Editing an antibody Fv against a bacterial FMN reductase-like protein

The starting design is an antibody Fv that sits across a helical surface and the adjoining loops of a bacterial NADPH-dependent FMN reductase-like domain-containing protein. All structures and all changes in binding described here come from computation, not from experiment.

Target sequence: MKPNILIITSSDGKNLELANKLNDLSKDFNGEFSVLKLSDYELPLYSTKEEENGTPEAAKALTDKFLSADGFIFLSPEYNGSVTPSFINSIAWVSRSGNEDWRSAFNNKPAAIGTHSGGGGNHVLMAMQSQLSFIGCHIVGRKLLTSYSKELNEDSAKSVLDLVAKLASK

Starting design: VH: EVQLQQSGGELAKPGASVKMSCKSSGYSITSGNMHWAKQAAGAGLEWIGYINAKYDATAYNAAFKGKATLAADKSSSTAYMAAAALTSEDSAVYYCAREEGYIVDYWGQGTTLTVSS VL: DVLMTQAPLTLPVSLGDQASISCRSSQAVSRGRKIDLLEWYLQKPGQSPALLIYKASNRFSGVPDRFSGSGSGTDFTLKISRVEAEDLGVYYCFQDGGRIYTFGGGTKLEIK

Computed backbone of the complex, before any changes:
Amino acid sequence: MKPNILIITSSDGKNLELANKLNDLSKDFNGEFSVLKLSDYELPLYSTKEEENGTPEAAKALTDKFLSADGFIFLSPEYNGSVTPSFINSIAWVSRSGNEDWRSAFNNKPAAIGTHSGGGGNHVLMAMQSQLSFIGCHIVGRKLLTSYSKELNEDSAKSVLDLVAKLASK
Amino acid sequence: EVQLQQSGGELAKPGASVKMSCKSSGYSITSGNMHWAKQAAGAGLEWIGYINAKYDATAYNAAFKGKATLAADKSSSTAYMAAAALTSEDSAVYYCAREEGYIVDYWGQGTTLTVSS
Amino acid sequence: DVLMTQAPLTLPVSLGDQASISCRSSQAVSRGRKIDLLEWYLQKPGQSPALLIYKASNRFSGVPDRFSGSGSGTDFTLKISRVEAEDLGVYYCFQDGGRIYTFGGGTKLEIK
């Protein structure tokens, strides 16, 4: 069966455009790619107090999506040298909303990272690599860095899409 | 009044597939999860999984992964369960049940599936 | 995942007796939350399951006050203070483990 690969964007602007472009390019590769907008999941800010009332419906649903994925492509703009608050909050809820293994949605899954950044973009890529590798993802070496002055390199994108699909297979 | 109306009984041959439905009324199918459960003759209840129609998100009992597929159609307020590669062990009554606010409170009347041996 | 064990398997009673049914989970039902998302159902012969108790101890609307739920963590109990004929059937506990849900094996309440 084809692996299920989520192209996740933490914002609805240029990074959503990037997600859609990657999804369009993915049609030639052996994977079921889809775009997931973190903004569709109106998650409260994670806290232990919020968790005490039960797992929010949106957190259960987001966790279900992550658990069912065989691989990821994560996209975030660069906010203050890091990812968006929604990126951090989503990872927090997913890690708390599954079974007792807090890394089960991420552990041993291939992930690529990328950005459309108004600035340099290297800091957000480092932040994503640090967090996602810590929680168990195997991060693809080639990053997808774009900005207003640097368009997406389609050959690099296709290489990354193909690699994620191959690594996510079985 | 919340009501879950399930589709009629099914008779199937081994190796076939079936798709049964659960139509909801009196509430929005997008307000929570729809659960499915199996009860073989003389046996207890076994949880199959749920679908959240708002997010099109599913979770399954490991025993039913690859056997059952859950779907929902928001426009018709109907949840579906499909089962493939049927055997006599799949003969059972199948229930849908809605969850809202962490409470699984209303159940359908059940759909009886009989797989001939 | 979580295993839910009910005892006894069969509970013979006389009408008017007190009945007590236990449900034990292999892991704490709360899962670090402050609430136990555990439900009790009665399935009467030929009928669908009907909710009696939610969140371990809250009676569902229309459920007589002779039914009470108690317990926390891994050990839960359903009590019926005076069994009536309409209470006969199979009782199930059911837990929300966050994303994976589990039924207990059932307890048949019957006339001795």

Residues are numbered sequentially along each chain. The heavy-chain CDR-H2 loop lies along the target helix carrying Glu57, Ala61 and Asp64, while CDR-H3 covers target Gly54 and Thr55. In the light chain, CDR-L3 forms salt bridges with target Lys60 and Asp64, and CDR-L1 reaches target Glu52 and Gly98. Each mutant is made from, and compared with, the best design so far, called the reference.

The first mutant has serine in place of heavy-chain Tyr55, which packs against target Tyr41, Glu57, Ala58 and Ala61. Once this edit is made, the predicted interaction is severely undermined. No reliable binding pose emerges, probably because serine is too small to cover the patch beneath the ring.

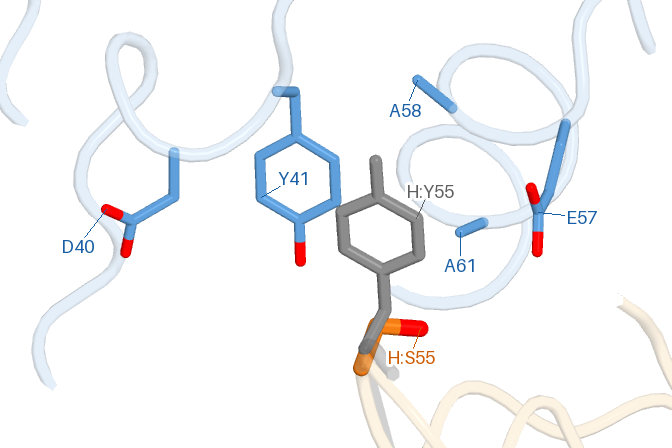
Serine in place of heavy-chain Tyr55, overlaid on the reference pose near target Tyr41, Glu57, Ala58 and Ala61, with the old side chain gray, the new one orange and target residues blue. The close-ups each come from a single predicted structure, whose polar contacts are dashed; the text follows the consensus of the predictions, so the two can differ.

The next mutant has leucine in place of heavy-chain Tyr50, which packs against and hydrogen-bonds to target Asp64, and proline in place of heavy-chain Ala59, which grazes that aspartate. These edits make for a much worse predicted binder, with no dependable pose. Leucine cannot supply the hydrogen bond, and proline may distort the backbone; either could be responsible.

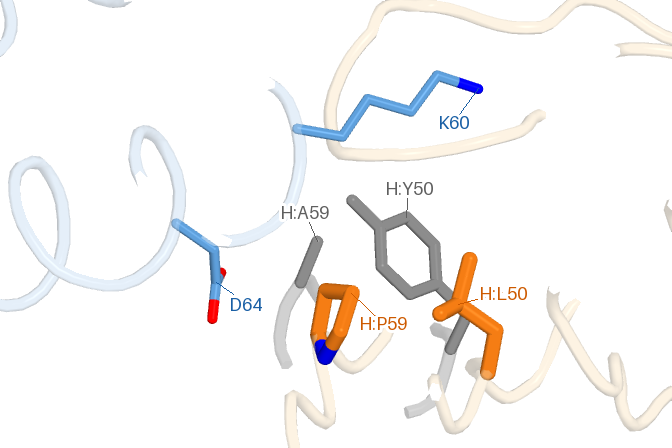
Leucine in place of heavy-chain Tyr50 and proline in place of heavy-chain Ala59, with target Lys60 and Asp64.

Leucine in place of heavy-chain Tyr55, the ring over target Tyr41 and Ala61, is paired with tyrosine in place of light-chain Gln27, which brushes target Glu100. The computed hold on the target is far looser. Leucine still packs against target Asp40, Tyr41, Ala58 and Ala61, but heavy-chain Asn52 loses its hydrogen bond to target Glu57, and heavy-chain Glu99 approaches that like charge. The new tyrosine finds no lasting contact. Although the edits are not separated, hydrophobic bulk alone seems a poor substitute for the ring.

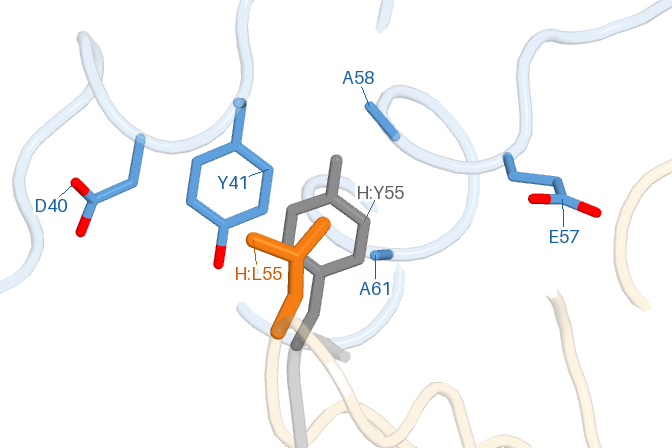
Leucine in place of heavy-chain Tyr55, with target Asp40, Tyr41, Glu57, Ala58 and Ala61.

Another mutant has alanine in place of heavy-chain Ser31, which only skims target Glu57. With this edit, the predicted interaction is essentially preserved. Alanine makes the same glancing contact, so the hydroxyl appears to contribute little.

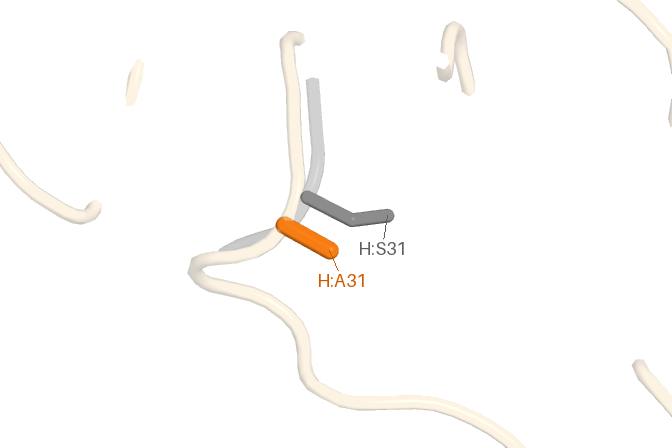
Alanine in place of heavy-chain Ser31, with no target residue near enough to draw.

Threonine in place of heavy-chain Tyr55 is combined with isoleucine in place of heavy-chain Ala57; both original residues pack on target Ala61. The pair makes for a far poorer predicted binder, and its placement is uncertain. Threonine probably leaves the tyrosine's patch uncovered, while isoleucine may crowd the helix.

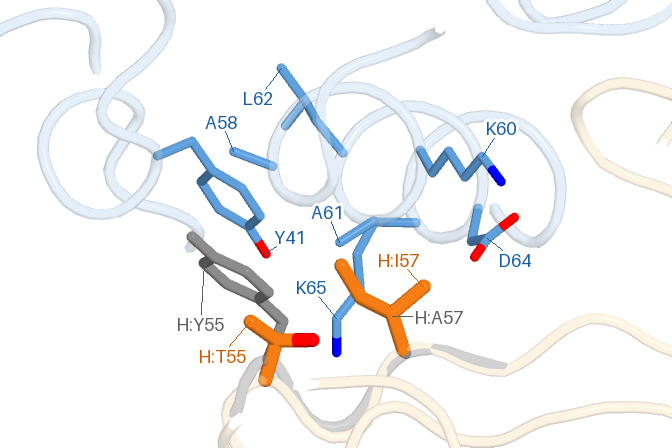
Threonine in place of heavy-chain Tyr55 and isoleucine in place of heavy-chain Ala57, overlaid on the reference pose near target Tyr41, Ala61 and Asp64.

The next edit is asparagine in place of heavy-chain Ala57, whose methyl group rests on target Ala61. The modelled hold is much looser. Asparagine keeps that contact and adds a hydrogen bond to target Asp64, and some packing appears around target residues 52 to 56. However, heavy-chain Asp56 loses its backbone hydrogen bond to target Lys65, and light-chain Arg99 leaves target Thr63. A larger side chain here seems to disturb the close fit against the helix.

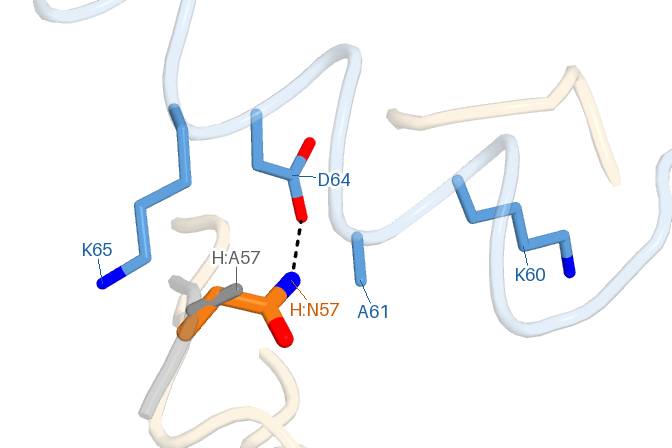
Asparagine in place of heavy-chain Ala57, with target Lys60, Ala61, Asp64 and Lys65.

One mutant has aspartate in place of light-chain Arg31, which hydrogen-bonds to the backbone of target Gly98. Once the charge is reversed, the predicted interaction stays about level with the reference. Aspartate makes no persistent contact, and light-chain Gly98 loses its backbone bond to target Lys60, while light-chain Arg33 gains packing on target Glu51. The arginine's bond appears dispensable in this setting.

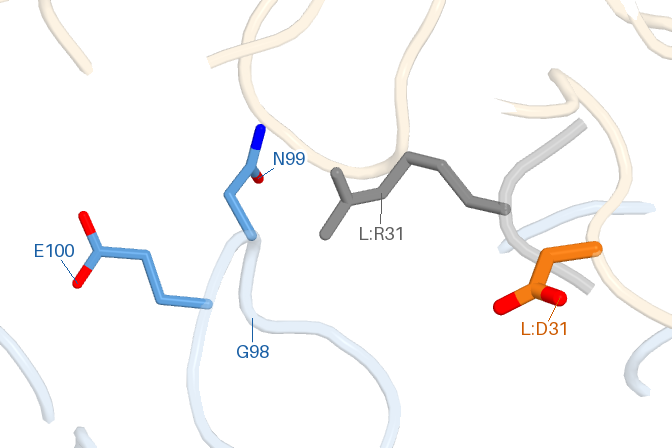
Aspartate in place of light-chain Arg31, with target Gly98, Asn99 and Glu100.

Glutamate in place of heavy-chain Tyr50, a partner of target Asp64, comes with threonine in place of heavy-chain Asp56, whose backbone bonds to target Lys65. Together they make for a much weaker predicted binder. Threonine retains the backbone bond. Glutamate forms a salt bridge with target Lys60, but light-chain Asp96 loses its own bridge to that lysine, and the new carboxylate sits near target Asp64. The likely net result is one bridge exchanged for another, with repulsion added.

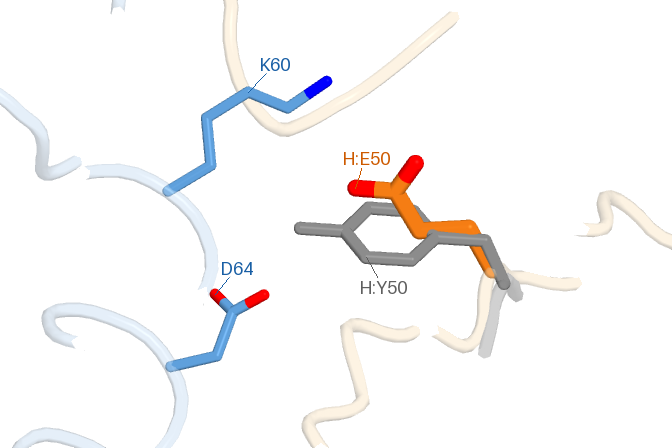
Glutamate in place of heavy-chain Tyr50, with target Lys60 and Asp64.

The next mutant has leucine in place of heavy-chain Tyr102, which covers target Gly54 and Thr55 and bonds to the latter's backbone. It also has proline in place of light-chain Lys34, which packs and forms a salt bridge with target Glu52. The expected hold is looser. Leucine keeps only the Gly54 contact and proline only the packing on Glu52. Two polar links are thus lost, and new light-chain hydrogen bonds to target Asn99 apparently do not compensate.

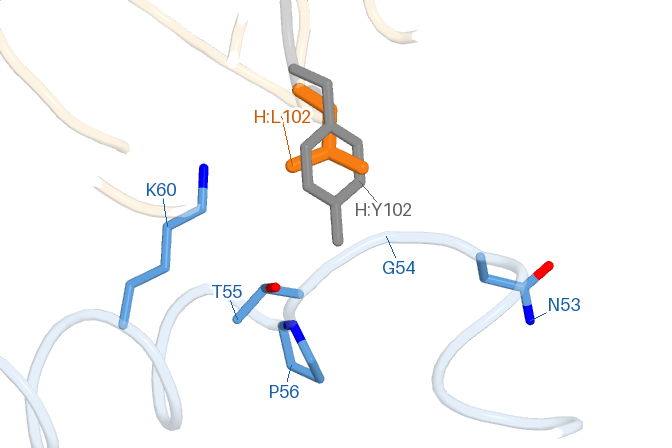
Leucine in place of heavy-chain Tyr102, with target Asn53, Gly54, Thr55 and Pro56.

Phenylalanine is then tried in place of light-chain Ser30, which has no stable contact with the target. Once this edit is made, the predicted interaction is strengthened, and the mutant becomes the reference. The ring only brushes target Gly98, but light-chain Arg31 now packs on target Arg96. The benefit may be indirect, through the way CDR-L1 settles.

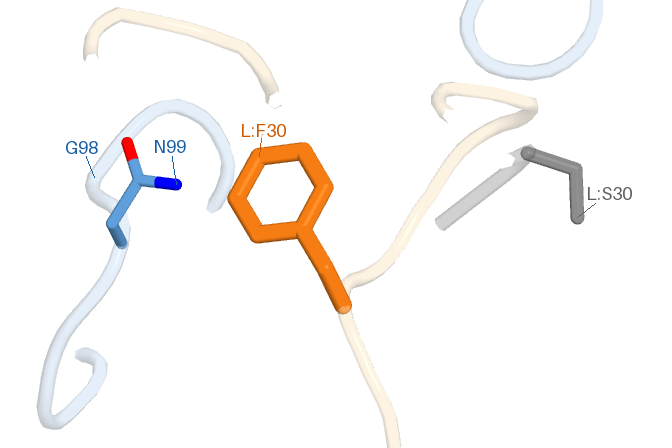
Phenylalanine in place of light-chain Ser30, with the earlier binder overlaid on the new pose near target Gly98 and Asn99.

Leucine in place of that light-chain Phe30, beside target Gly98, is paired with glutamine in place of light-chain Gly98, whose backbone bonds to target Lys60. The edits make for a practically unchanged predicted binder. Leucine loses touch with the target, whereas glutamine packs on target Ser97 and makes hydrogen bonds along target residues 96 to 99. Gains and losses may cancel, and neither edit is kept.

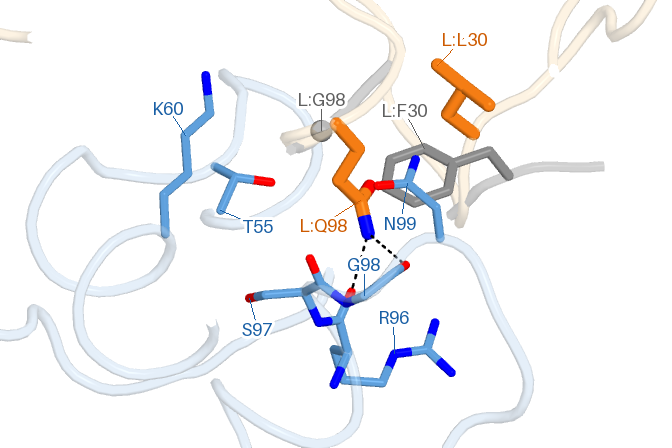
Glutamine in place of light-chain Gly98 and leucine in place of light-chain Phe30, with target Lys60 and Arg96 to Asn99.

Next comes lysine in place of heavy-chain Tyr102, the ring over target Gly54 and Thr55. The computed hold is neither tighter nor looser. Lysine packs only on Gly54, as leucine does, so the Thr55 contacts seem optional. This casts suspicion on the light-chain proline in the earlier pair, without proving it responsible.

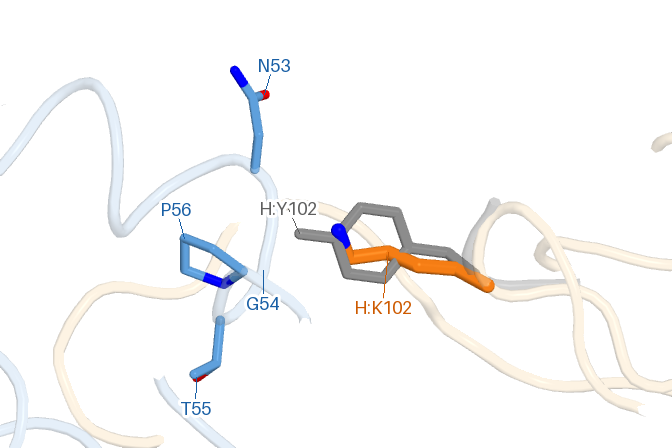
Lysine in place of heavy-chain Tyr102, with target Asn53, Gly54, Thr55 and Pro56.

Another mutant has histidine in place of light-chain Leu37, which lightly touches target Gly54. With this edit, the predicted interaction is undermined. Histidine grazes target Asn53 instead, and heavy-chain Tyr55 gains packing on target Glu57. These small shifts do not explain the loss.

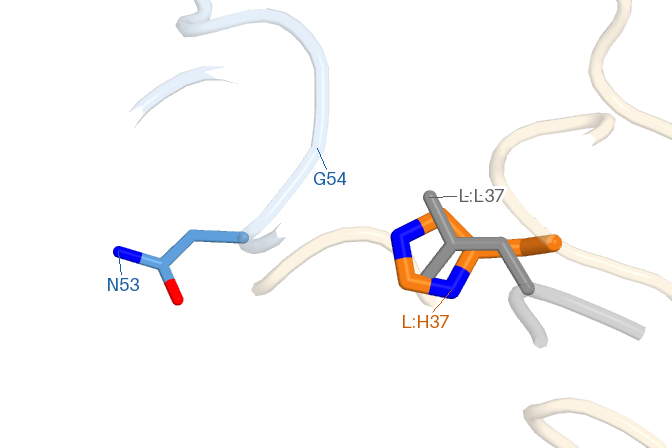
Histidine in place of light-chain Leu37, with target Asn53 and Gly54.

Phenylalanine in place of heavy-chain Asn33 is combined with glutamine in place of light-chain Arg33; the old residues just reach target Lys60 and Glu52, respectively. The pair makes for a better predicted binder and is carried forward. Phenylalanine packs against target Glu57 and Lys60, whose aliphatic stems can support a ring, and glutamine rests on target Gly54. Backbone hydrogen bonds also form from heavy-chain Gly32 to target Glu57 and from light-chain Lys34 to target Glu52. Both edits may contribute to the closer fit.

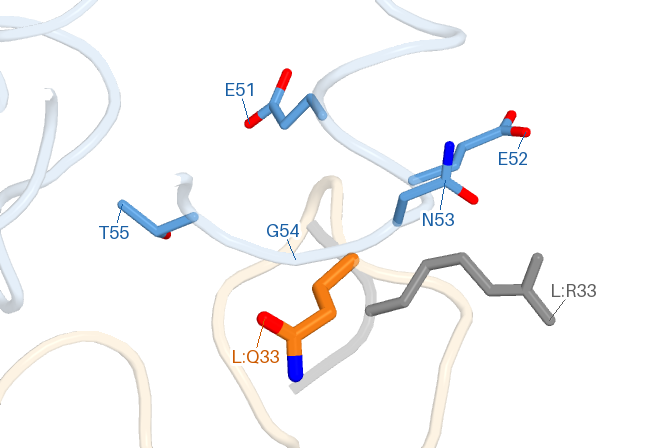
Glutamine in place of light-chain Arg33, with target Glu51 to Thr55.

The next edit is valine in place of heavy-chain Asn52, which hydrogen-bonds to target Glu57. The modelled hold is looser. Valine makes only a marginal contact with target Ala61 and has no side-chain donor for the carboxylate, which probably accounts for the loss.

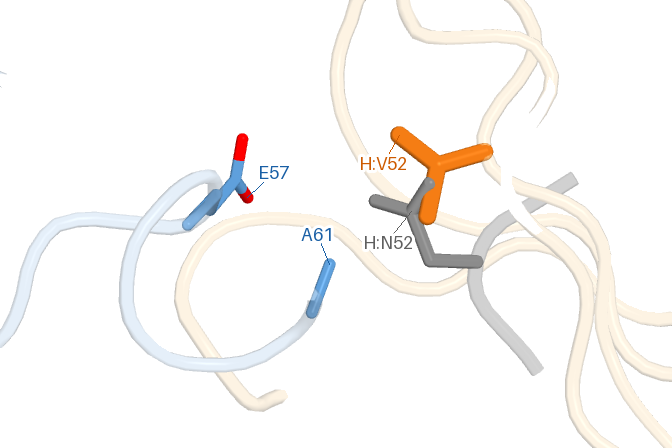
Valine in place of heavy-chain Asn52, with target Glu57 and Ala61.

Glutamate in place of light-chain Asp96, the salt-bridge partner of target Lys60, comes with phenylalanine in place of light-chain Gly97, which has no regular target contact. Once both edits are made, the predicted interaction is strengthened, giving a new reference. Glutamate keeps the bridge, and the phenylalanine backbone bonds to target Asn99. Heavy-chain Tyr50 and Ala57 gain packing on target Lys60 and Lys65, respectively, and light-chain Arg31 bonds to the target Arg96 backbone, although some backbone bonds elsewhere disappear. The gain may reflect a resettling of the interface that cannot be assigned to either edit.

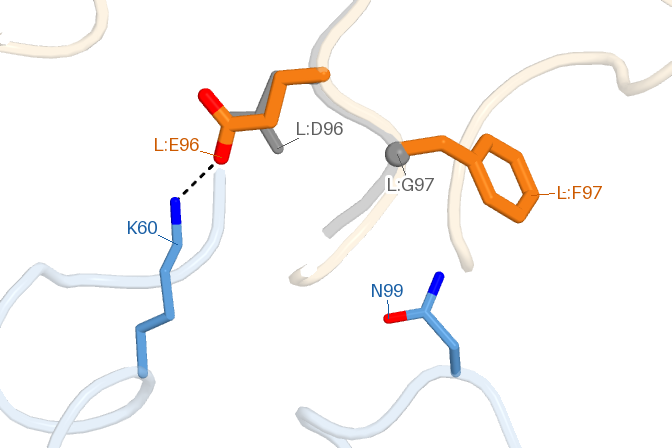
Glutamate in place of light-chain Asp96 and phenylalanine in place of light-chain Gly97, with target Lys60 and Asn99.

Methionine in place of heavy-chain Gly32, whose backbone bonds to target Glu57, is paired with serine in place of light-chain Arg31, which packs on target Arg96 and bonds to the backbone there and at target Gly98. These edits make for a worse predicted binder. Both new residues make only faint contacts, and several CDR-H2 contacts vanish, although heavy-chain Glu99 gains a salt bridge with target Lys60. The arginine, replaceable earlier, may matter more now, or methionine may disrupt a backbone shape that glycine allows.

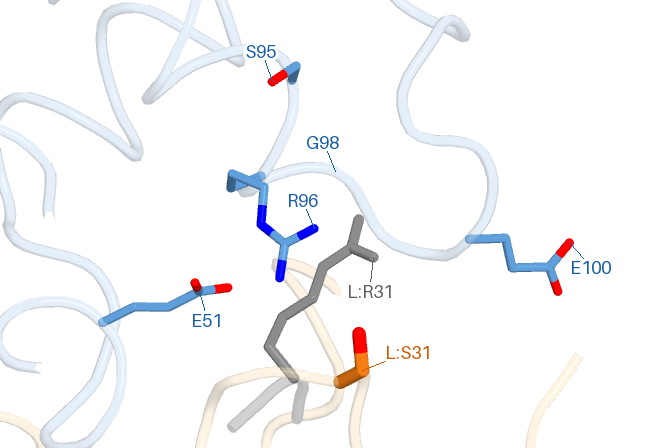
Serine in place of light-chain Arg31, with target Glu51, Ser95, Arg96, Gly98 and Glu100.

The best design carries heavy-chain Phe33 and light-chain Phe30, Gln33, Glu96 and Phe97. It is predicted to bind far better than the starting design, with a confidently modelled interface in which light-chain Phe30 packs against target Ser97, Gly98 and Asn99.

Final design: VH: EVQLQQSGGELAKPGASVKMSCKSSGYSITSGFMHWAKQAAGAGLEWIGYINAKYDATAYNAAFKGKATLAADKSSSTAYMAAAALTSEDSAVYYCAREEGYIVDYWGQGTTLTVSS VL: DVLMTQAPLTLPVSLGDQASISCRSSQAVFRGQKIDLLEWYLQKPGQSPALLIYKASNRFSGVPDRFSGSGSGTDFTLKISRVEAEDLGVYYCFQEFGRIYTFGGGTKLEIK

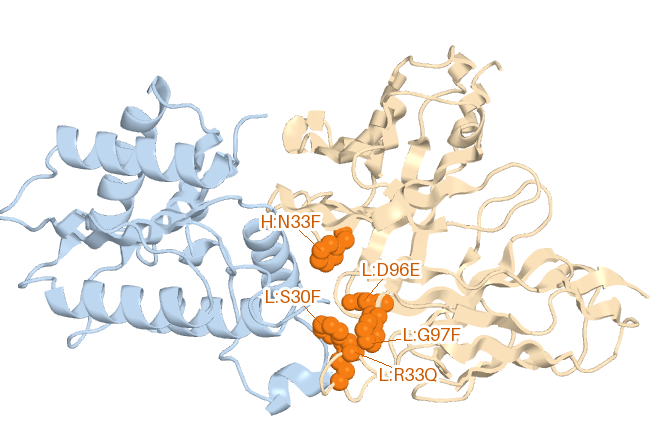
The whole final complex, with the target pale blue, the binder pale orange and side chains that differ from the start as orange spheres.

For this target, the predictions favor a close fit of the heavy chain against the helix from Glu57 to Lys65. That means tyrosine at heavy-chain 55 over target Tyr41 and Ala61, small alanine at heavy-chain 57, and hydrogen-bond donors at heavy-chain 52 and 50 for target Glu57 and Asp64. The best design also places an aromatic ring at heavy-chain 33 and pairs charges, with an acid at light-chain 96 for target Lys60, light-chain Arg99 for target Asp64 and light-chain Lys34 for target Glu52, though none of these is tested alone.

Around the target's Arg96 to Asn99 stretch, the predictions favor phenylalanine at light-chain 30 and, less certainly, phenylalanine at light-chain 97 and arginine at light-chain 31. Heavy-chain 31 and 102 tolerate some change. They argue against shrinking heavy-chain Tyr55, enlarging heavy-chain Ala57, removing the donor at heavy-chain 52, putting histidine at light-chain 37 and, probably, bringing an acid close to target Asp64.